# Side-chain changes in a minibinder against limonene-1,2-epoxide hydrolase

The target is limonene-1,2-epoxide hydrolase from Nocardia.

Target sequence: MRAVIETFYDRTSAKDMAGVLDLCTDDLRMRIPFDPVVAVREVNGKEVLRDISQQALQMYDSYRQIVTSIEPMLDPNVWLVTVKGDLVVRSTGLPYRNDYLTVFRFRDGKIAEWVTYHDPIRQLVAFGVDRLPPAE

Starting binder: GPRTKAESEALVQPVVKEIFEIIFKAAAEAKRKDEPLDLSALEAEVERVIDENYGDSPTDQKLKARIRKVAENIRAMVVGLFGLPTVRS

Here is the predicted structure of the unmutated complex.
């Protein structure tokens, strides 16, 4: 499971979302509860996520995710990962640096679920947003 | 002859990529000009791209519906992250 998580971030940093999703179950559930865009806070299904995520990554000229820790939780199928992001936003040319906490749930050696928490303020600032979007 | 289900499926990613670039360029232009994004014009262009690549078969109709949902999510991401006002003409 540790090696799968390491591969996940290597492939994500290379913008290889097809390779990332090969690590996942077909019924994958992905959540980003703090994302400023409500429509992408939960995505169900590998095919739906593939269609969206490959293009979402094209919003960045550079996309690096540097793993800082990988720890198993009390449930051996659940892993806690901390990550530093060091990106460049395509539309503004601005650097975007963030800290991420991701919880992975495995089933049969594949990722069945992940939840990522990040700072949406840093993201919005890097995109040049002047006003915060509505809370809901 | 008619396309197989696998051939129609293989078109999804390049069509979605084209739609993303249409949306991204329109949003970047609106942002640079400090103007609202015209959703009516954008939706018409997206629909034209979908109809140029897919026909009326049951498989193609399901793939069109899937691509429309993806296009809606792409537009929401781009508008939300660019902080753009929108308008319908």
């Amino acid at each position: 499971m540790r090696a799968v998580i390491e591969t996940f971030y290597d492939r994500t940093s290379a913008k290889d979302m097809a390779g990332v999703l090969d690590l996942c179950t077909d019924d994958l559930r992905m959540r980003i509860p703090f994302d400023p865009v409500v429509a992408v806070r939960e995505v169900n299904g590998k095919e739906v996520l593939r269609d969206i995520s490959q293009q979402a990554l094209q919003m960045y000229d550079s996309y690096r995710q540097i793993v800082t820790s990988i720890e198993p939780m009390l449930d051996p199928n659940v892993w806690l990962v901390t990550v530093k992001g060091d990106l460049v936003v395509r539309s503004t040319g601005l650097p975007y640096r963030n800290d991420y906490l991701t919880v992975f749930r495995f089933r049969d050696g594949k990722i069945a679920e992940w939840v990522t928490y990040h700072d949406p303020i840093r993201q919005l600032v890097a995109f040049g947003v002047d006003r915060l979007p509505p809370a809901e | 002859g008619p396309r197989t289900k696998a051939e129609s499926e293989a078109l999804v990613q390049p069509v979605v990529k084209e739609i993303f670039e249409i949306i991204f360029k329109a949003a970047a232009e609106a942002k640079r000009k400090d103007e609202p994004l015209d959703l009516s014009a954008l939706e018409a262009e997206v629909e034209r791209v979908i109809d140029e690549n897919y026909g009326d078969s049951p498989t193609d109709q399901k793939l069109k519906a899937r691509i429309r949902k993806v296009a809606e999510n792409i537009r929401a991401m781009v508008v939300g992250l660019f902080g753009l006002p929108t308008v319908r003409s």

All structures and binding effects described here are predicted by computation, and none is a laboratory measurement.

## Trial 1: V12K

V12K, when placed in the starting design, shifts predicted binding very unfavorably. Val12, on the binder's first helix, only grazes target Asp51. A lysine might seem a natural partner for that acid, but the variant has no reliably modelled pose, so its contacts cannot explain the loss. The starting design remains the incumbent, the best design so far.

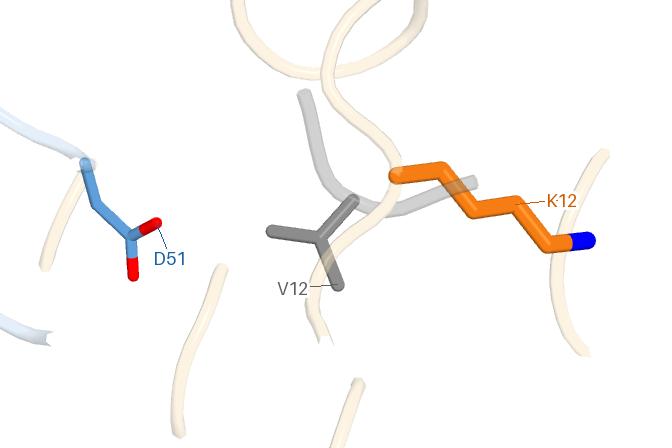
V12K laid onto the earlier design's pose near target Asp51, with the old side chain gray, the new one orange and the target's residues blue. Throughout, dashed lines are the polar contacts of just the one model drawn; the description keeps to bonds found in a majority of the models.

## Trial 2: G80T

As a result of G80T, predicted affinity increases. Gly80, on the binder's third helix, makes only glancing contact with target Leu124, whereas threonine rests against the target's loop residues Pro36, Val37 and Pro133. Its small branched side chain probably covers nonpolar surface that glycine leaves bare. G80T is carried forward.

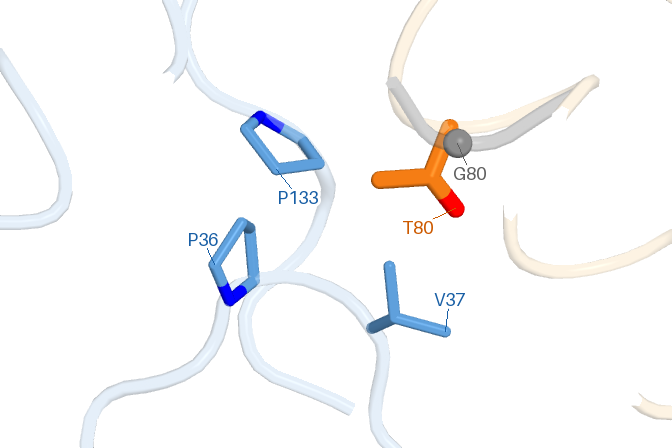
G80T with target Pro36, Val37 and Pro133.

## Trial 3: F24E

According to the structural model, F24E leaves binding essentially unaffected. On the binder's first helix, Phe24 lies against target Arg90 and Ser91. Glutamate replaces that packing with a salt bridge to Arg90, while binder Glu21 loses its own bridge to the same arginine. Trading one ion pair for another may bring little net benefit, and the incumbent keeps Phe24.

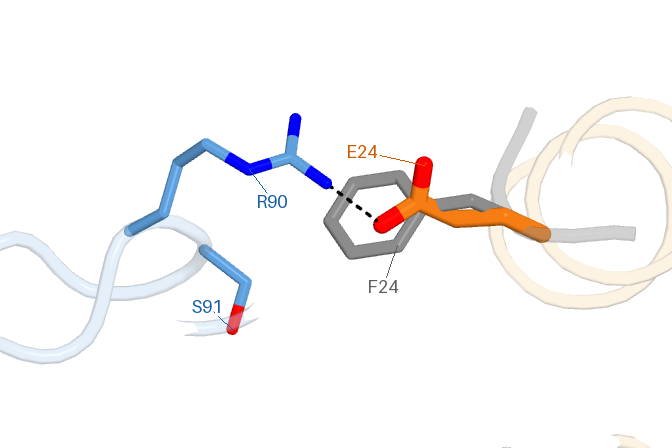
F24E with target Arg90 and Ser91.

## Trial 4: I74L

For I74L, computed binding is higher. Ile74, on the binder's third helix, touches target Gln55. Leucine keeps that contact and also reaches target Ile52, while binder Lys17 settles against Gln55. Leucine is the same size as isoleucine but branches farther from the backbone, which seems to put its methyl groups closer to a hydrophobic partner. I74L joins the incumbent.

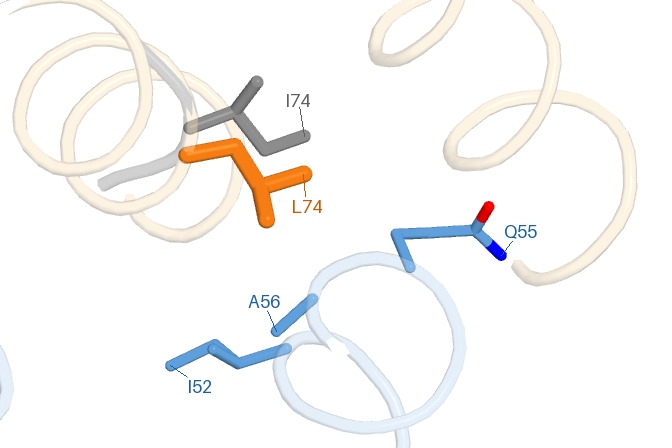
I74L with target Ile52, Gln55 and Ala56.

## Trial 5: L74Q

With L74Q installed, the design is expected to be a roughly equivalent binder. Glutamine gives up leucine's contact with target Ile52 and only brushes Gln55. Elsewhere, binder Phe24 meets target Met59, and target Glu47 loses both its salt bridge to binder Arg66 and its like-charged neighbor, binder Glu9. These shifts may offset one another. Leu74 stays.

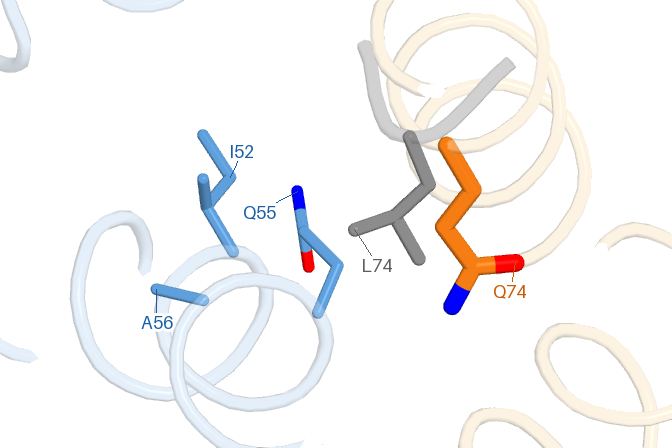
L74Q with target Ile52, Gln55 and Ala56.

## Trial 6: L74V

L74V, when placed in the incumbent, leaves predicted binding about where it was. The shorter valine still meets target Gln55 but falls short of Ile52, and binder Phe24 again picks up target Met59. Since valine and glutamine both give up Ile52 at no clear cost, that contact alone cannot explain leucine's advantage over isoleucine. The incumbent is unchanged.

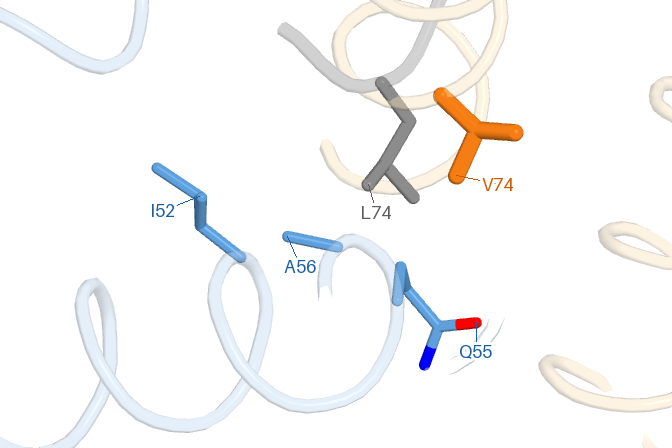
L74V with target Ile52, Gln55 and Ala56.

## Trial 7: R66N

As a result of R66N, predicted affinity decreases sharply. Arg66 extends from the binder's third helix to form salt bridges with target Glu47 and Asp51. Asparagine is short and neutral, so it is unlikely to serve this acidic pair, although the variant's placement is too uncertain to show its contacts. Arg66 is retained.

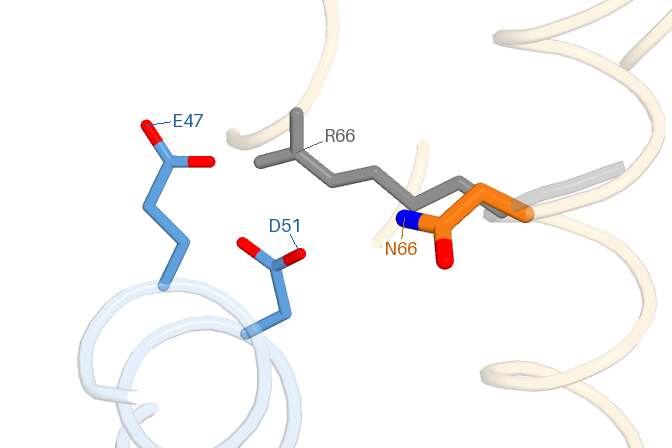
R66N laid onto the earlier design's pose, with target Glu47 and Asp51.

## Trial 8: F20I

According to the structural model, F20I greatly decreases binding. The ring of Phe20, on the binder's first helix, spreads across target Gln55, Gln58 and Met59. The smaller isoleucine probably cannot cover the same stretch of helix, though no dependable pose emerges to confirm this. The incumbent keeps Phe20.

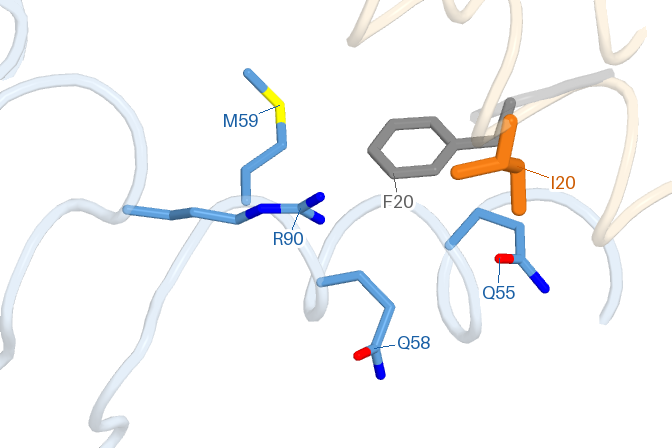
F20I laid onto the earlier design's pose, with target Gln55, Gln58, Met59 and Arg90.

## Trial 9: T80W

For T80W, modelled binding is lower. Tryptophan keeps threonine's contacts with target Pro36, Val37 and Pro133 and adds Gln123, Leu124, Phe127 and Val129. On the binder's first helix, however, Lys17, Phe20 and Glu21 let go of target Gln55, Gln58 and Arg90, respectively. The bulky ring may shift how the binder sits, so that a local gain in contact costs more elsewhere. Thr80 stays.

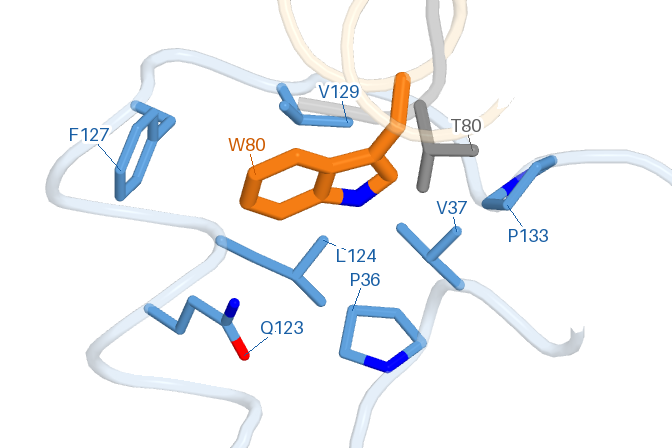
T80W with target Pro36, Val37, Gln123, Leu124, Phe127, Val129 and Pro133.

## Trial 10: F24E

With F24E installed in an incumbent that now carries Leu74, the design is predicted to be a superior binder. Binder Phe24 leans on target Arg90, whereas Glu24 has no lasting partner. The gains appear on the binder's third helix, where Lys69, Val70 and Asn73 meet target Val48, Ile52 and Ala39, respectively, although other contacts lapse, including the bridge from binder Glu21 to Arg90.

Removing the ring may let the binder settle differently. The same change is neutral in trial 3, so its effect appears to depend on the surrounding sequence. F24E is carried forward.

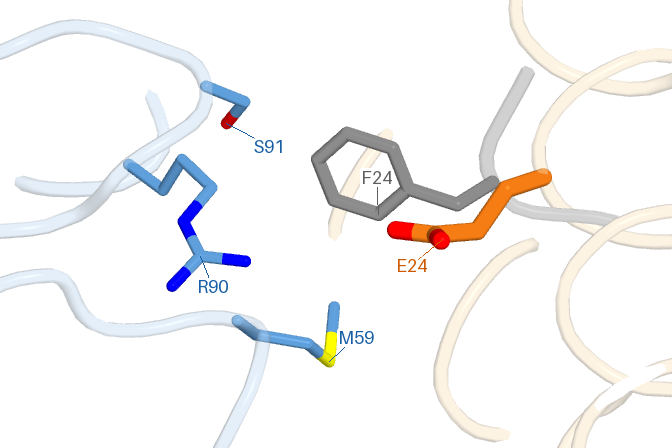
F24E with target Met59, Arg90 and Ser91.

## Trial 11: Q13D

Q13D, when placed in the incumbent, favorably shifts predicted binding. Gln13, on the binder's first helix, only skims target Gln54 and Gln55, while aspartate forms a salt bridge with target Arg50. Like charges also come together, with binder Asp13 near target Asp51 and binder Arg66 near Arg50, but the new bridge seems to outweigh them. Q13D enters the incumbent.

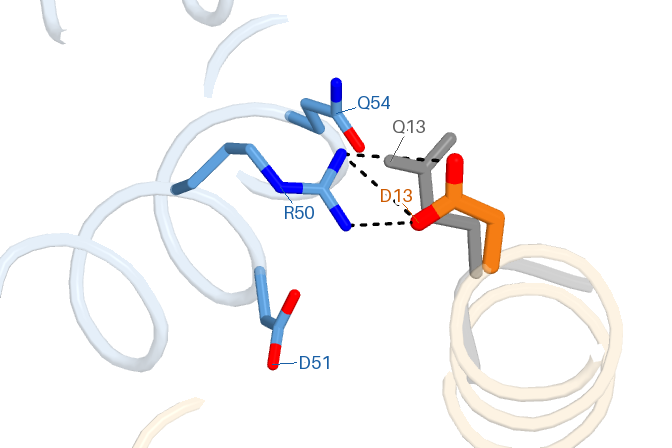
Q13D with target Arg50, Asp51 and Gln54.

## Trial 12: V16Y

As a result of V16Y, computed affinity decreases steeply. Val16, on the binder's first helix, sits against target Gln55. Tyrosine keeps that contact and adds packing and a hydrogen bond with target Asp51. Yet binder Val70 loses target Val48, and binder Asn73 loses target Ala39 and Val40, suggesting that the large ring pries the third helix away. Val16 is kept.

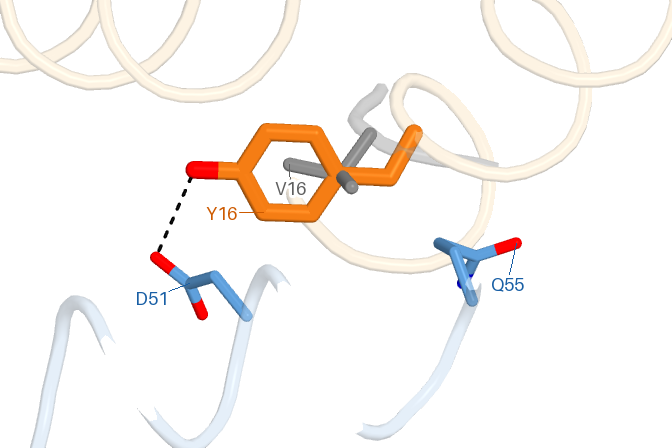
V16Y with target Asp51 and Gln55.

## Trial 13: N73M

According to the structural model, N73M leaves binding much the same. Asn73, on the binder's third helix, contacts target Ala39, Val40 and Ile52. Methionine holds the latter two and exchanges Ala39 for target Val48, which binder Lys69 also reaches. The site seems to accept a polar or a nonpolar side chain, and Asn73 stays.

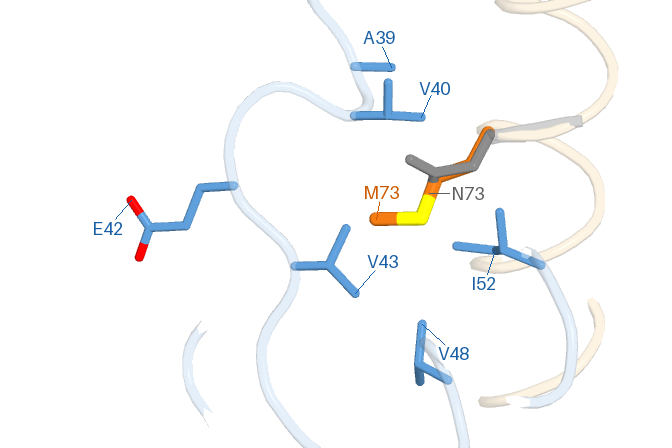
N73M with target Ala39, Val40, Val48 and Ile52 among the residues drawn.

## Trial 14: F20I

For F20I in the present incumbent, predicted binding is far lower. Binder Phe20 covers target Gln55 and Met59, but isoleucine reaches only Gln55, and binder Leu81 parts from Met59 as well. This agrees with trial 8 and suggests that the ring helps hold together a hydrophobic cluster around the methionine. Phe20 remains.

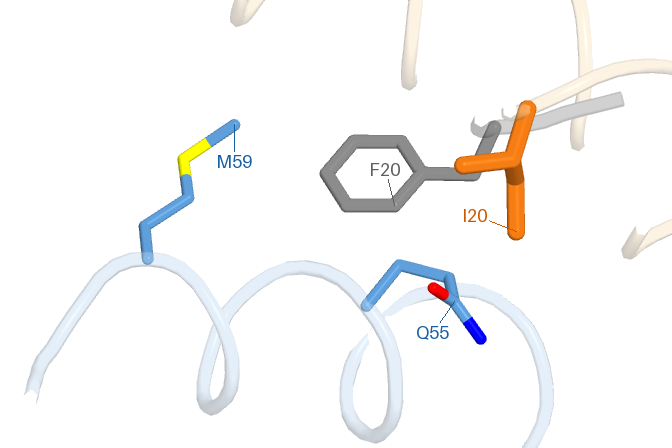
F20I with target Gln55 and Met59.

## Trial 15: L74F

With L74F installed, the design is expected to be a markedly inferior binder. Phenylalanine keeps leucine's contact with target Gln55 but loses Ile52. Binder Val16 also separates from Gln55, and binder Phe20 from target Met59. A position that tolerates valine and glutamine apparently lacks room for a rigid ring. The incumbent keeps Leu74.

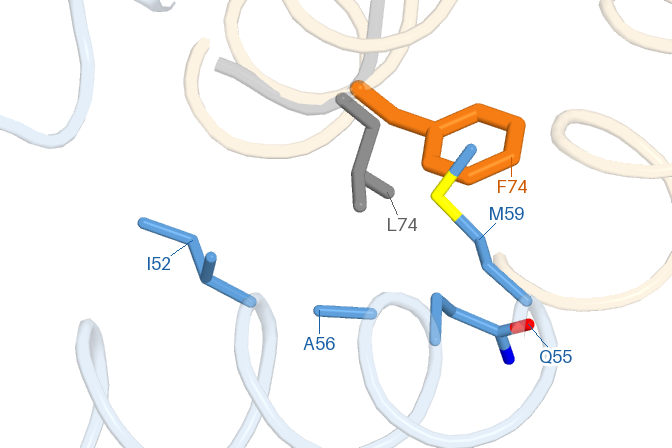
L74F with target Ile52, Gln55, Ala56 and Met59.

## Trial 16: S89R

S89R, when placed in the incumbent, leaves modelled binding roughly where it was. Ser89 lies in the loop at the binder's C-terminal end, and neither it nor arginine makes persistent contact with the target. The added charge presumably has nothing to pair with, and the change is not kept.

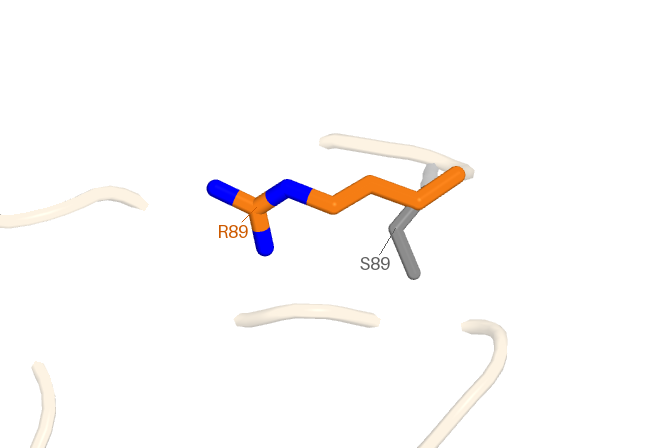
S89R, with no target residue near enough to be drawn.

## Trial 17: D13S

As a result of D13S, predicted affinity decreases. Serine gives up the salt bridge from binder Asp13 to target Arg50 and makes only faint contact with target Gln54. Easing the nearby like-charge pairings evidently does not compensate. With both glutamine and serine ranking below aspartate, the negative charge is the likely asset. Asp13 stays.

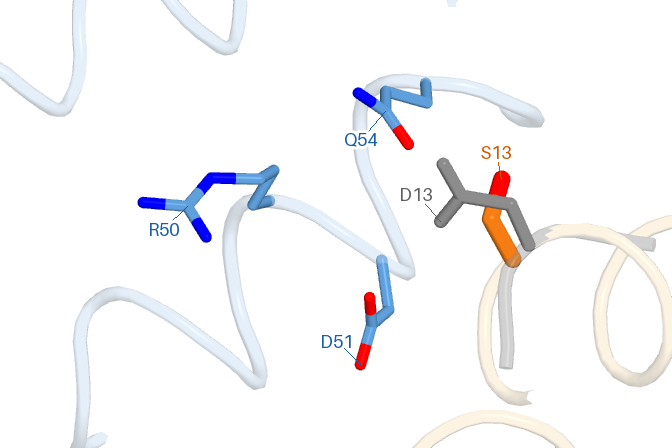
D13S with target Arg50, Asp51 and Gln54.

## Trial 18: V70L

According to the structural model, V70L strongly decreases binding. Val70, on the binder's third helix, nestles among target Val48, Asp51 and Ile52, and leucine misses Val48. Binder Asn73 also loses target Val40 and Ile52, and binder Leu74 loses Ile52. One extra carbon seems enough to overfill the site and lift its neighbors. Val70 is retained.

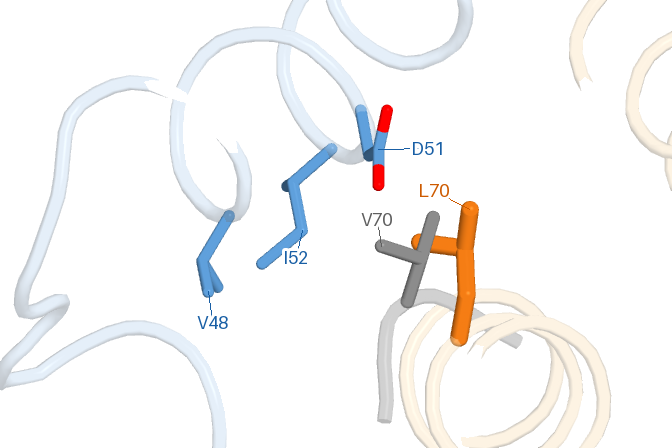
V70L with target Val48, Asp51 and Ile52.

## Trial 19: L81D

For L81D, computed binding is much lower. Leu81, on the binder's third helix, fits among target Val37, Met59, Gln123 and Phe127, of which aspartate reaches only Phe127. The change probably pays twice, by losing hydrophobic packing and by drawing a charge out of water into largely nonpolar surroundings. Leu81 stays.

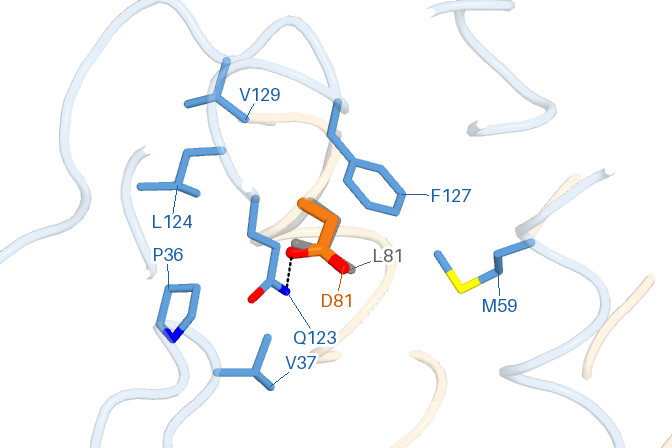
L81D with target Val37, Met59, Gln123 and Phe127 among the residues drawn.

## The combination Q13D/F24E/I74L/G80T

The best design overall is the incumbent established in trial 11, carrying Q13D/F24E/I74L/G80T. It is predicted to bind far better than the starting design, and its interface is modelled with confidence.

Final binder: GPRTKAESEALVDPVVKEIFEIIEKAAAEAKRKDEPLDLSALEAEVERVIDENYGDSPTDQKLKARIRKVAENLRAMVVTLFGLPTVRS

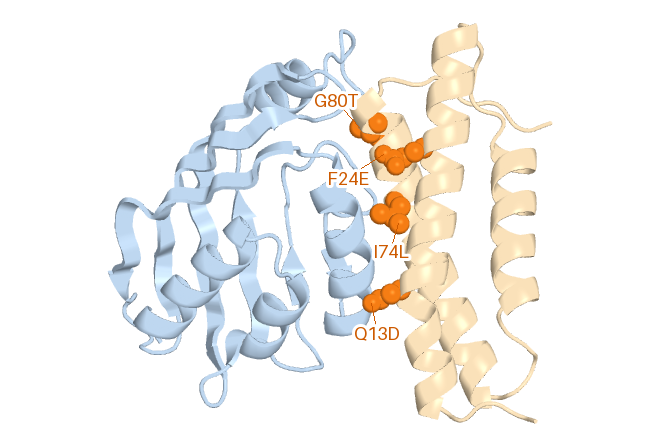
The whole final complex, with the target pale blue, the binder pale orange and the side chains of Q13D/F24E/I74L/G80T as orange spheres.

## What this target wants from a binder

The predictions favor a closely fitted, largely nonpolar face built from the binder's first and third helices. Binder position 20 prefers an aromatic ring and position 81 a hydrophobic side chain such as leucine, both meeting target Met59. Binder positions 16 and 70 suit compact valines, and position 74 suits leucine, with valine or glutamine tolerated. At binder position 80, threonine serves target Pro36 and Val37 better than glycine or tryptophan.

Beside this face, the predictions favor complementary charges, with binder Arg66 facing target Glu47 and Asp51, and binder Asp13 facing target Arg50. Glutamate at binder position 24 appears to help indirectly and only in some backgrounds, while positions 73 and 89 tolerate the alternatives tried.

The changes to avoid, as modelled, are extra bulk at binder positions 16, 70 and 74, tryptophan at 80, lysine at 12, an acid at 81, and removal of the ring at 20 or the charges at 13 and 66. A larger side chain is best judged by what happens across the whole interface, since the contacts it gains can come at the expense of others.